A binder for this CYTH domain protein has to cover exposed leucine and isoleucine side chains while accommodating the lysines and glutamates around them. Burying nonpolar surface is generally favorable, but taking water away from a charge is costly unless a polar partner replaces it.

Target sequence: MQQEFELTYLAKNLPNNFSPDIKSKEILDIYLPASSDHAKLRVRKRGDSYEITKKEPVSGTDSSHQNENTIPLIEEEFNELATLQGKRVRKIRYYYEENGVMYEIDMFQDLLRGLVLVDVEFNSNEDKAKFIPPEWVLADVTQEKFVAGGVLCGKSYADIESYLNQYNYSKIII

Starting minibinder, 64 residues: MNETAEKILKMMEILGPFDEDWREALKEFFEEIIESAMEWNPEDIEKLISVIQRISEKVKEKKQ

Structure prediction before any mutation:
Amino acid sequence: MQQEFELTYLAKNLPNNFSPDIKSKEILDIYLPASSDHAKLRVRKRGDSYEITKKEPVSGTDSSHQNENTIPLIEEEFNELATLQGKRVRKIRYYYEENGVMYEIDMFQDLLRGLVLVDVEFNSNEDKAKFIPPEWVLADVTQEKFVAGGVLCGKSYADIESYLNQYNYSKIII
Amino acid sequence: MNETAEKILKMMEILGPFDEDWREALKEFFEEIIESAMEWNPEDIEKLISVIQRISEKVKEKKQ
Repeated sequence: MQQEFELTYLAKNLPNNFSPDIKSKEILDIYLPASSDHAKLRVRKRGDSYEITKKEPVSGTDSSHQNENTIPLIEEEFNELATLQGKRVRKIRYYYEENGVMYEIDMFQDLLRGLVLVDVEFNSNEDKAKFIPPEWVLADVTQEKFVAGGVLCGKSYADIESYLNQYNYSKIII
Repeated sequence: MNETAEKILKMMEILGPFDEDWREALKEFFEEIIESAMEWNPEDIEKLISVIQRISEKVKEKKQ
């Protein structure tokens, strides 16, 4: 069973039917430890849910081990881990549906404000291969390391602006 | 060193219920802490051990 195939895009703009009132969740990620440039552990608060996730190697085996990558936490456990020195990244994830496709539009917050990434999940390689990105996305950045949460954590927009400029990306603020 | 080493060895015991992939990720995490740990607050280490131990117990109970 294939669980997911995912592409990540830089947004060009928000789509025409976007509204800040659509379903969304605030996500706070803490990458541990702070001393690592590419931390292997992520502790996440997503709305009222909490979890810890181990990060996979770049070429790791997919889908059949998804549940083994993430362990649910209770709030107390999250709060304890949140007192450790870690690098943070906060975003609002909007769940936007267009033409039968579910988009996760991540609007980064705090010092990353202006960065908007769009994740698309597919049920199969075939669906992924047939996918034609909508005109409101700018560029496929799936393979770019600078957009990974473990690399973005603790950074500002200015820290990544040179990479964004290579794509002619413009800040998106609402 | 002796106190930090004892806590690390205890952590390795706590790692037993995790599968191999989790154990490797946690070992790398602890190794990075050790390499940077000249400034770690002992209370933070205790909090970390306590939380990982509780998570280990969840994993152990799930296997039962």

All structures here are predictions, and each verdict on binding is computed from the modelled interface rather than measured. Every step makes substitutions in the template, the best binder so far, beginning with the starting design.

## Step 1

Problem: What does I55L, in binder helix 3, do?

Solution: It is predicted to be harmless, and the template stays. I55 rests against target I71 and L73, whereas leucine reaches target I52. One nonpolar contact appears to compensate for the others.

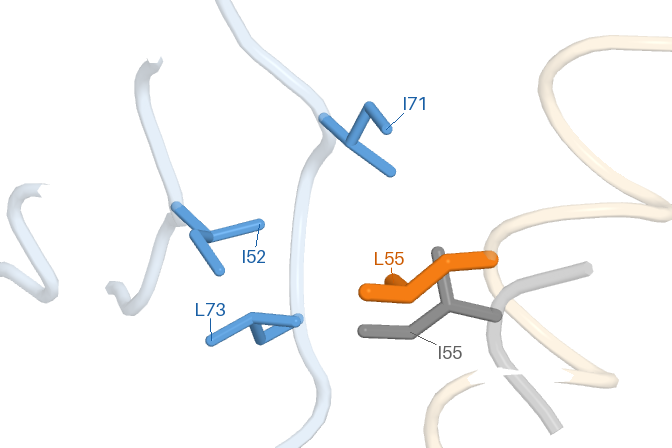
I55L is shown with the old side chain gray, the new one orange, and target I52, I71 and L73 blue. These views use one predicted model apiece and draw its polar contacts as dashes; some don't hold up in repeat predictions, and the text doesn't count them.

## Step 2

Problem: How does E32R/I33L/R54K, spanning helices 2 and 3, fare?

Solution: It is predicted to impair binding severely. In the template, E32 lies against target P33, I33 has no consistent partner, and R54 grazes target E76, E77 and E80. The variant cannot be placed reliably, so the charge reversal is only one of three suspects.

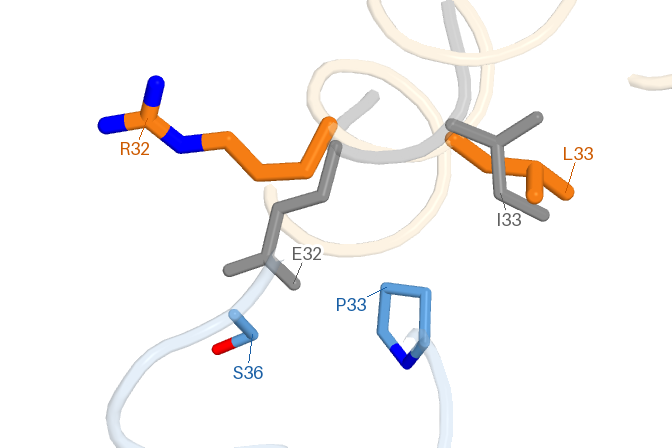
E32R/I33L is overlaid on the template's pose near target P33 and S36.

## Step 3

Problem: What follows from F18L/D21E/L48R, in a loop, helix 2 and helix 3 respectively?

Solution: The set is predicted to be harmless but is not kept. L18 loses a faint contact with target I71, while E21 adds a salt bridge to target K54. L48 covers target L81 and L84; arginine retains L84, pairs with target E80 and hydrogen-bonds to target T83. Such gains may offset packing lost elsewhere, including some by binder W22.

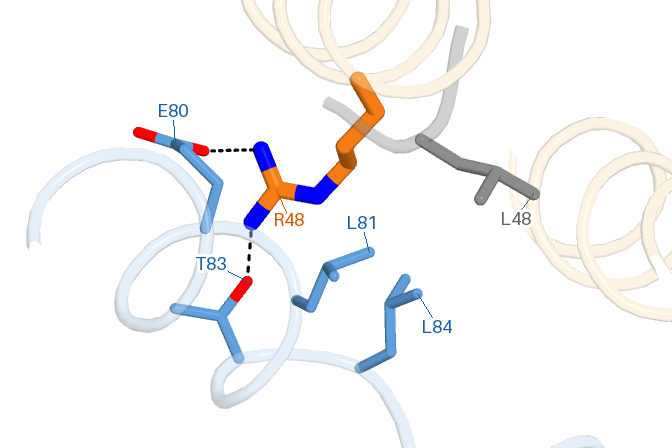
L48R appears with target E80, L81, T83 and L84.

## Step 4

Problem: R54I removes a charge from helix 3. What is the effect?

Solution: The substitution is predicted to be harmful. R54 only brushes target E76, E77 and E80, yet the variant has no dependable binding position. A positive charge may complement this acidic patch even without close contact, which isoleucine cannot do.

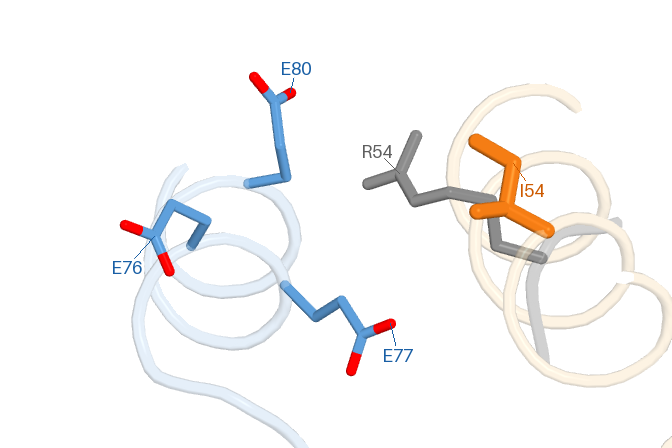
R54I is shown beside target E76, E77 and E80.

## Step 5

Problem: What happens when F29Y adds a hydroxyl in helix 2?

Solution: Binding is predicted to be impaired. F29 nestles among target L32, P33 and L41, while the tyrosine variant's placement is uncertain. This nonpolar patch may offer the hydroxyl neither room nor a hydrogen-bond partner.

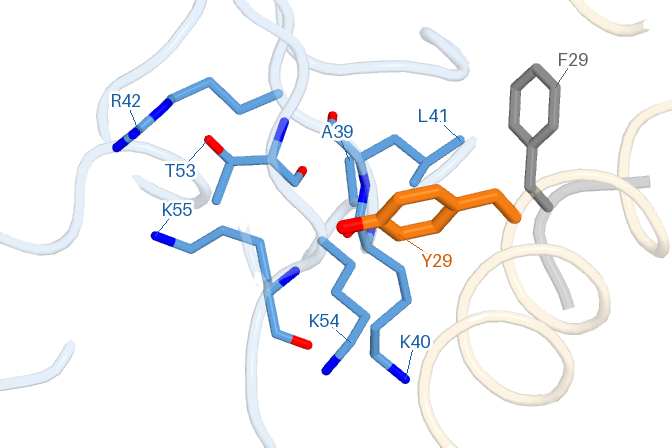
F29Y is superimposed on the template's pose, with target residues including K40, L41 and K54.

## Step 6

Problem: What does L48S, in helix 3, do to the design?

Solution: It is predicted to be harmful. Leucine covers target L81 and L84, and with serine no convincing complex emerges. Since arginine is tolerated within step 3's set, this position probably needs a side chain long enough to reach target L84.

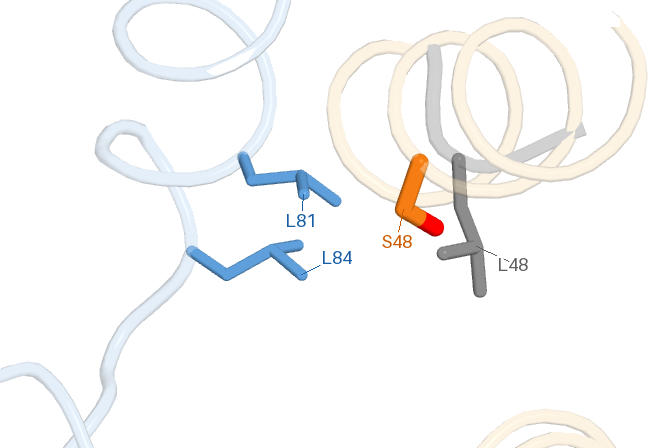
L48S is drawn with target L81 and L84.

## Step 7

Problem: How does E28L/E32D/S36I, all in helix 2, turn out?

Solution: It is predicted to impair binding, and the binder docks differently. E28's salt bridge to target K40 gives way to glancing leucine contacts with target M1 and N69. Residue 32 leaves target P33 to pair with target K54, near the like charge of target E56. I36 loses serine's light touch on target S35. The lost bridge may matter, but it is not tested alone.

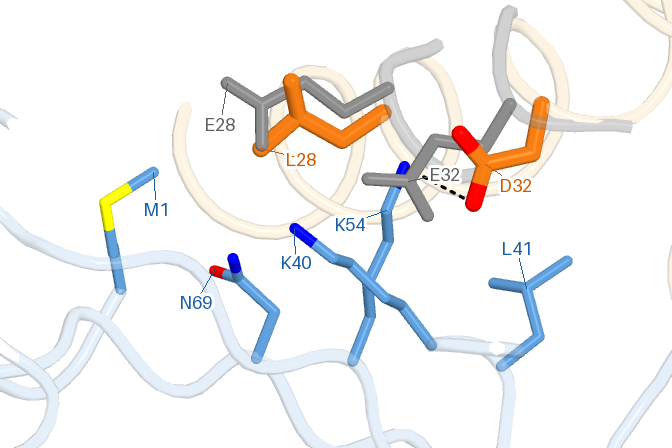
E28L/E32D is shown with the old binder laid onto the new pose, near target M1, K40, K54 and N69.

## Step 8

Problem: What comes of D19I/L26H/D44N, in a loop and helices 2 and 3?

Solution: The combination is predicted to be harmful, leaving no trustworthy pose. In the template, D19 sits near the like-charged target E68, L26 meets target L41, and D44 has no lasting contact. Polar histidine against a leucine could outweigh any relief of repulsion, though the effects cannot be separated.

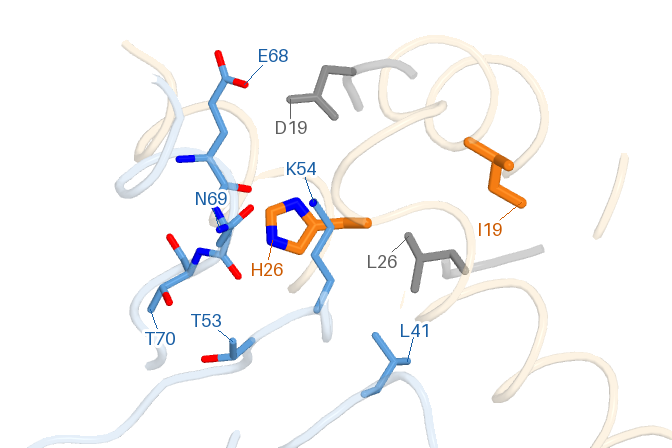
D19I/L26H is overlaid on the template's pose, with target residues including L41 and E68.

## Step 9

Problem: What is expected of E32D/S36P/V59L, in helices 2 and 3?

Solution: It is predicted to be very harmful. E32 leans on target P33, while S36 and V59 skim target S35 and I71 respectively. The variant has no reliable contacts to compare. Proline may disrupt helix 2, but the other substitutions could contribute.

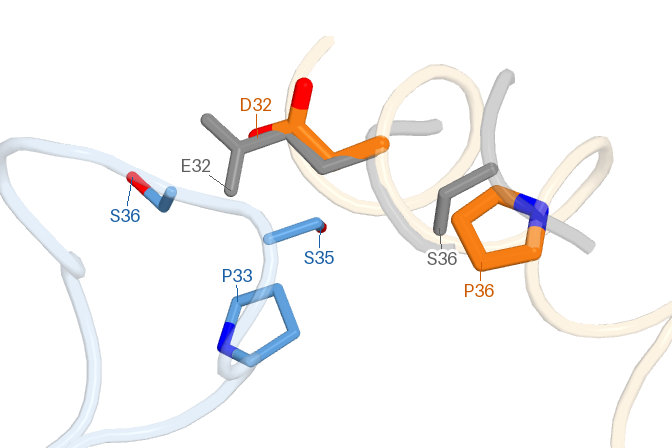
E32D/S36P is laid onto the template's pose beside target P33, S35 and S36.

## Step 10

Problem: D21G removes a side chain from helix 2. What results?

Solution: This is predicted to improve binding, and the variant becomes the template. D21 presses against target K54, which glycine hardly reaches. The contacts do not explain the gain, though glycine might ease crowding or avoid partly burying a charge.

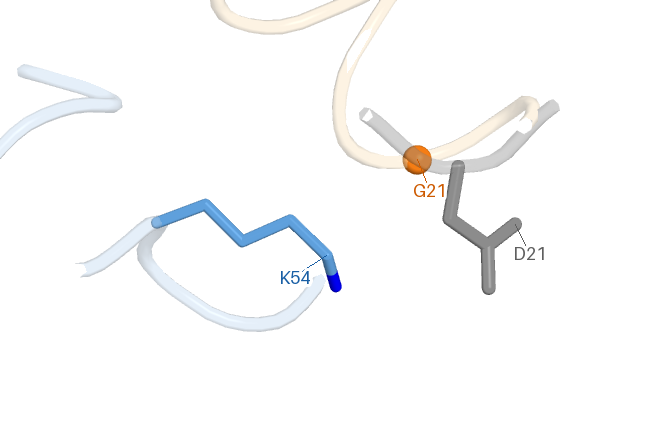
D21G is shown next to target K54.

## Step 11

Problem: How does F29W, a larger ring in helix 2, compare?

Solution: It is predicted to impair binding. Tryptophan keeps phenylalanine's partners, target L32, P33 and L41, but the binder shifts. Binder K47 gains contacts with target T83 and L84, while W22 loses its hydrogen bond to the target E68 backbone and W40 leaves target L84. The extra bulk plausibly displaces the rest of the interface.

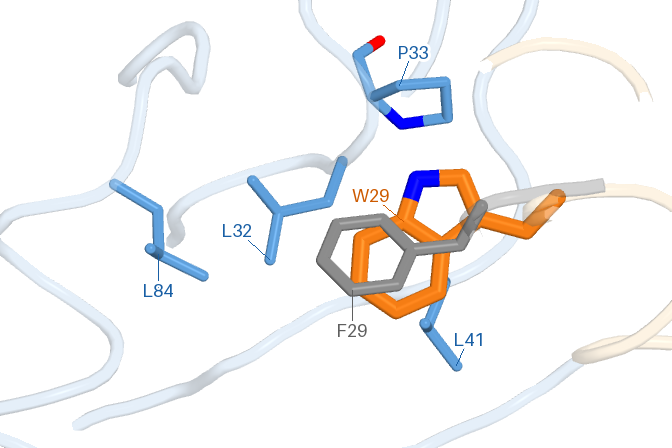
F29W appears among target L32, P33, L41 and L84.

## Step 12

Problem: What does E32L/I55V/K58Q, across helices 2 and 3, bring?

Solution: Binding is predicted to be greatly impaired, with no credible docking. In this template, E32 only grazes target P33 and S35, and I55 covers target I71 and L73. K58 bonds to the target P72 backbone and pairs with target E77. Glutamine cannot form that salt bridge and valine offers less surface, but no single cause is established.

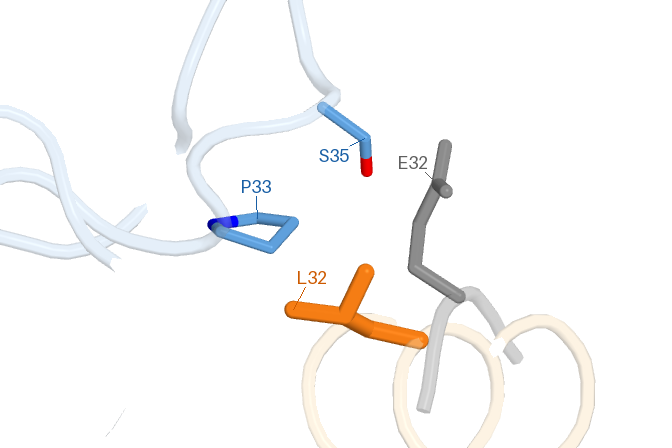
E32L is superimposed on the template's pose near target P33 and S35.

## Step 13

Problem: How does I55L behave with G21 in place?

Solution: It is again predicted to be harmless, and is not adopted. Residue 55 trades target I71 and L73 for I52. Binder F18 loses target I71 and R54 loses a salt bridge to target E80, apparently at little net cost.

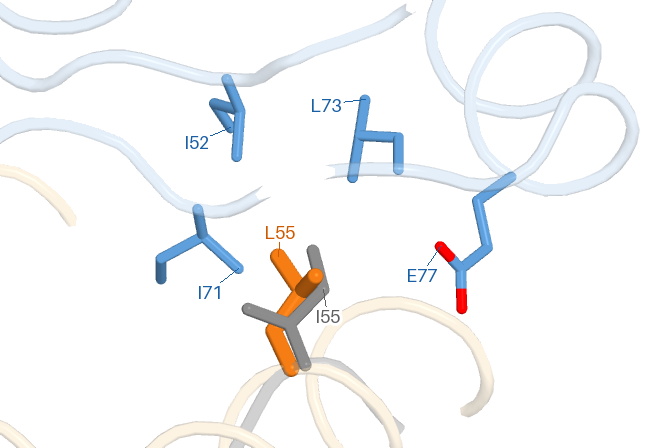
I55L is drawn with target I52, I71, L73 and E77.

## Step 14

Problem: What follows from L26M/W40K/K47R, in helix 2, the next loop and helix 3?

Solution: The set is predicted to be highly harmful, and the complex becomes uncertain. In the template, L26 meets target L41, W40 covers target L84, and K47 brushes target E80. Replacing an aromatic ring with a charge beside leucine is a plausible cause, though unproven.

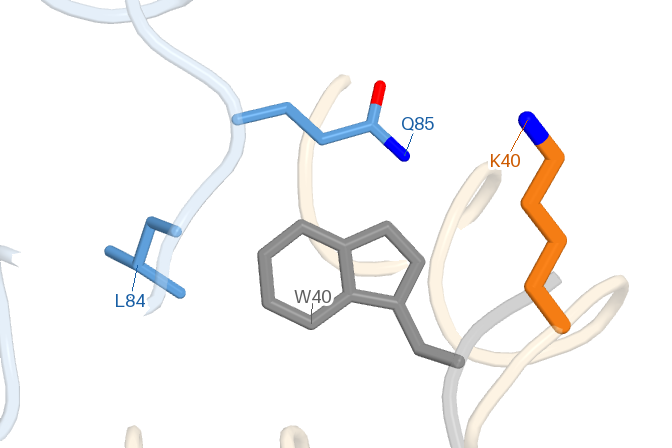
W40K is overlaid on the template's pose beside target L84 and Q85.

## Step 15

Problem: How does P17Q/L26M/I55L, one substitution in each of helices 1 to 3, fare?

Solution: It is predicted to improve binding greatly and becomes the template. Residue 17 has no stable target contact before or after. M26 keeps target L41, and L55 holds target I71 while exchanging L73 for I52.

The binder shifts, so that E24 pairs with target K40, E28 meets target P33, and E32 hydrogen-bonds to the target S35 backbone. D19 escapes the like charge of target E68, although F18 and W22 give up some packing. This new fit may explain the gain. Because I55L alone is neutral, at least one other substitution seems necessary, but which is unknown.

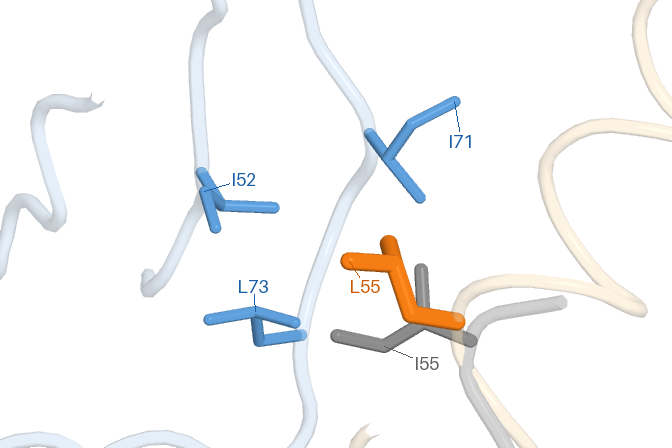
I55L is shown with target I52, I71 and L73.

## Step 16

Problem: What happens when A25L enlarges a side chain in helix 2?

Solution: It is predicted to be very harmful. Alanine fits against target K54, whereas leucine meets target I71 in a different binding arrangement. The original fit probably has no room for it.

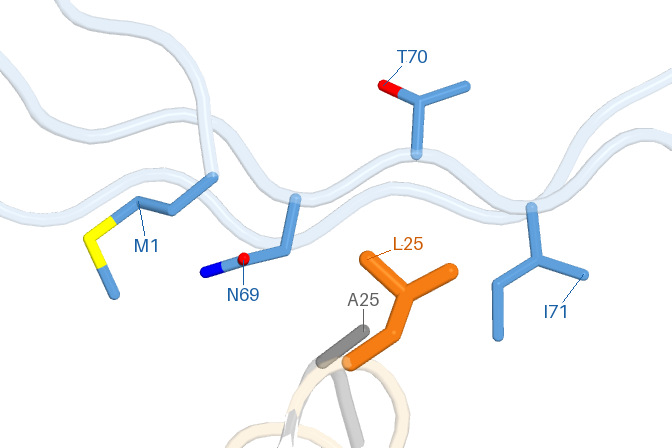
A25L is shown with the old binder laid onto the new pose, near target M1, N69, T70 and I71.

## What the predictions favor

The best design overall comes from step 15 and carries P17Q/D21G/L26M/I55L. It is predicted to bind far better than the start, with a confidently modelled interface.

Final sequence: MNETAEKILKMMEILGQFDEGWREAMKEFFEEIIESAMEWNPEDIEKLISVIQRLSEKVKEKKQ

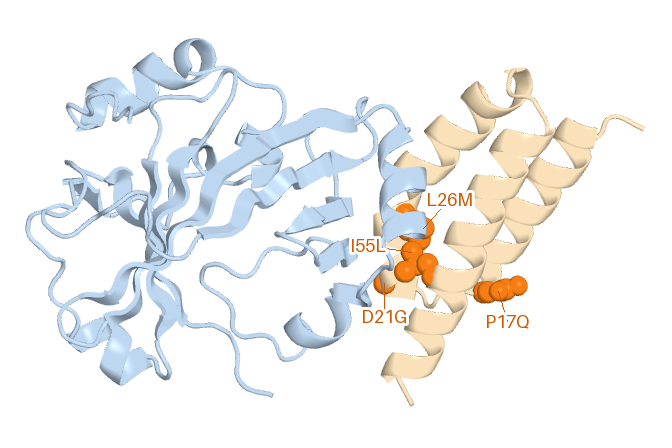
The final complex has the target pale blue, the binder pale orange, and side chains that differ from the start as orange spheres.

The predictions favor a closely fitted nonpolar center. Binder W22, M26 and F29 gather around target L41, and L55 reaches target I52 and I71. Binder I33 and W40 cover target L84, while V51 meets target L81. Small residues suit binder positions 21 and 25 near target K54, phenylalanine is the preferred ring at 29, and position 48 appears to need length.

Around this center, the models favor complementary polar groups. Binder E24 pairs with target K40, and E28 and E32 hydrogen-bond to target S36 and S35 respectively. Positively charged binder R54 and K58 pair with target E77, while K58 and K62 also bond to the target backbone.

Single substitutions argue against bulk at binder position 25, tyrosine or tryptophan at 29, serine at 48 and a nonpolar residue at 54. Combined substitutions suggest, less firmly, avoiding proline in helix 2, polar replacements at 26 and 40, and loss of the glutamates at 28 and 32 or the lysine at 58.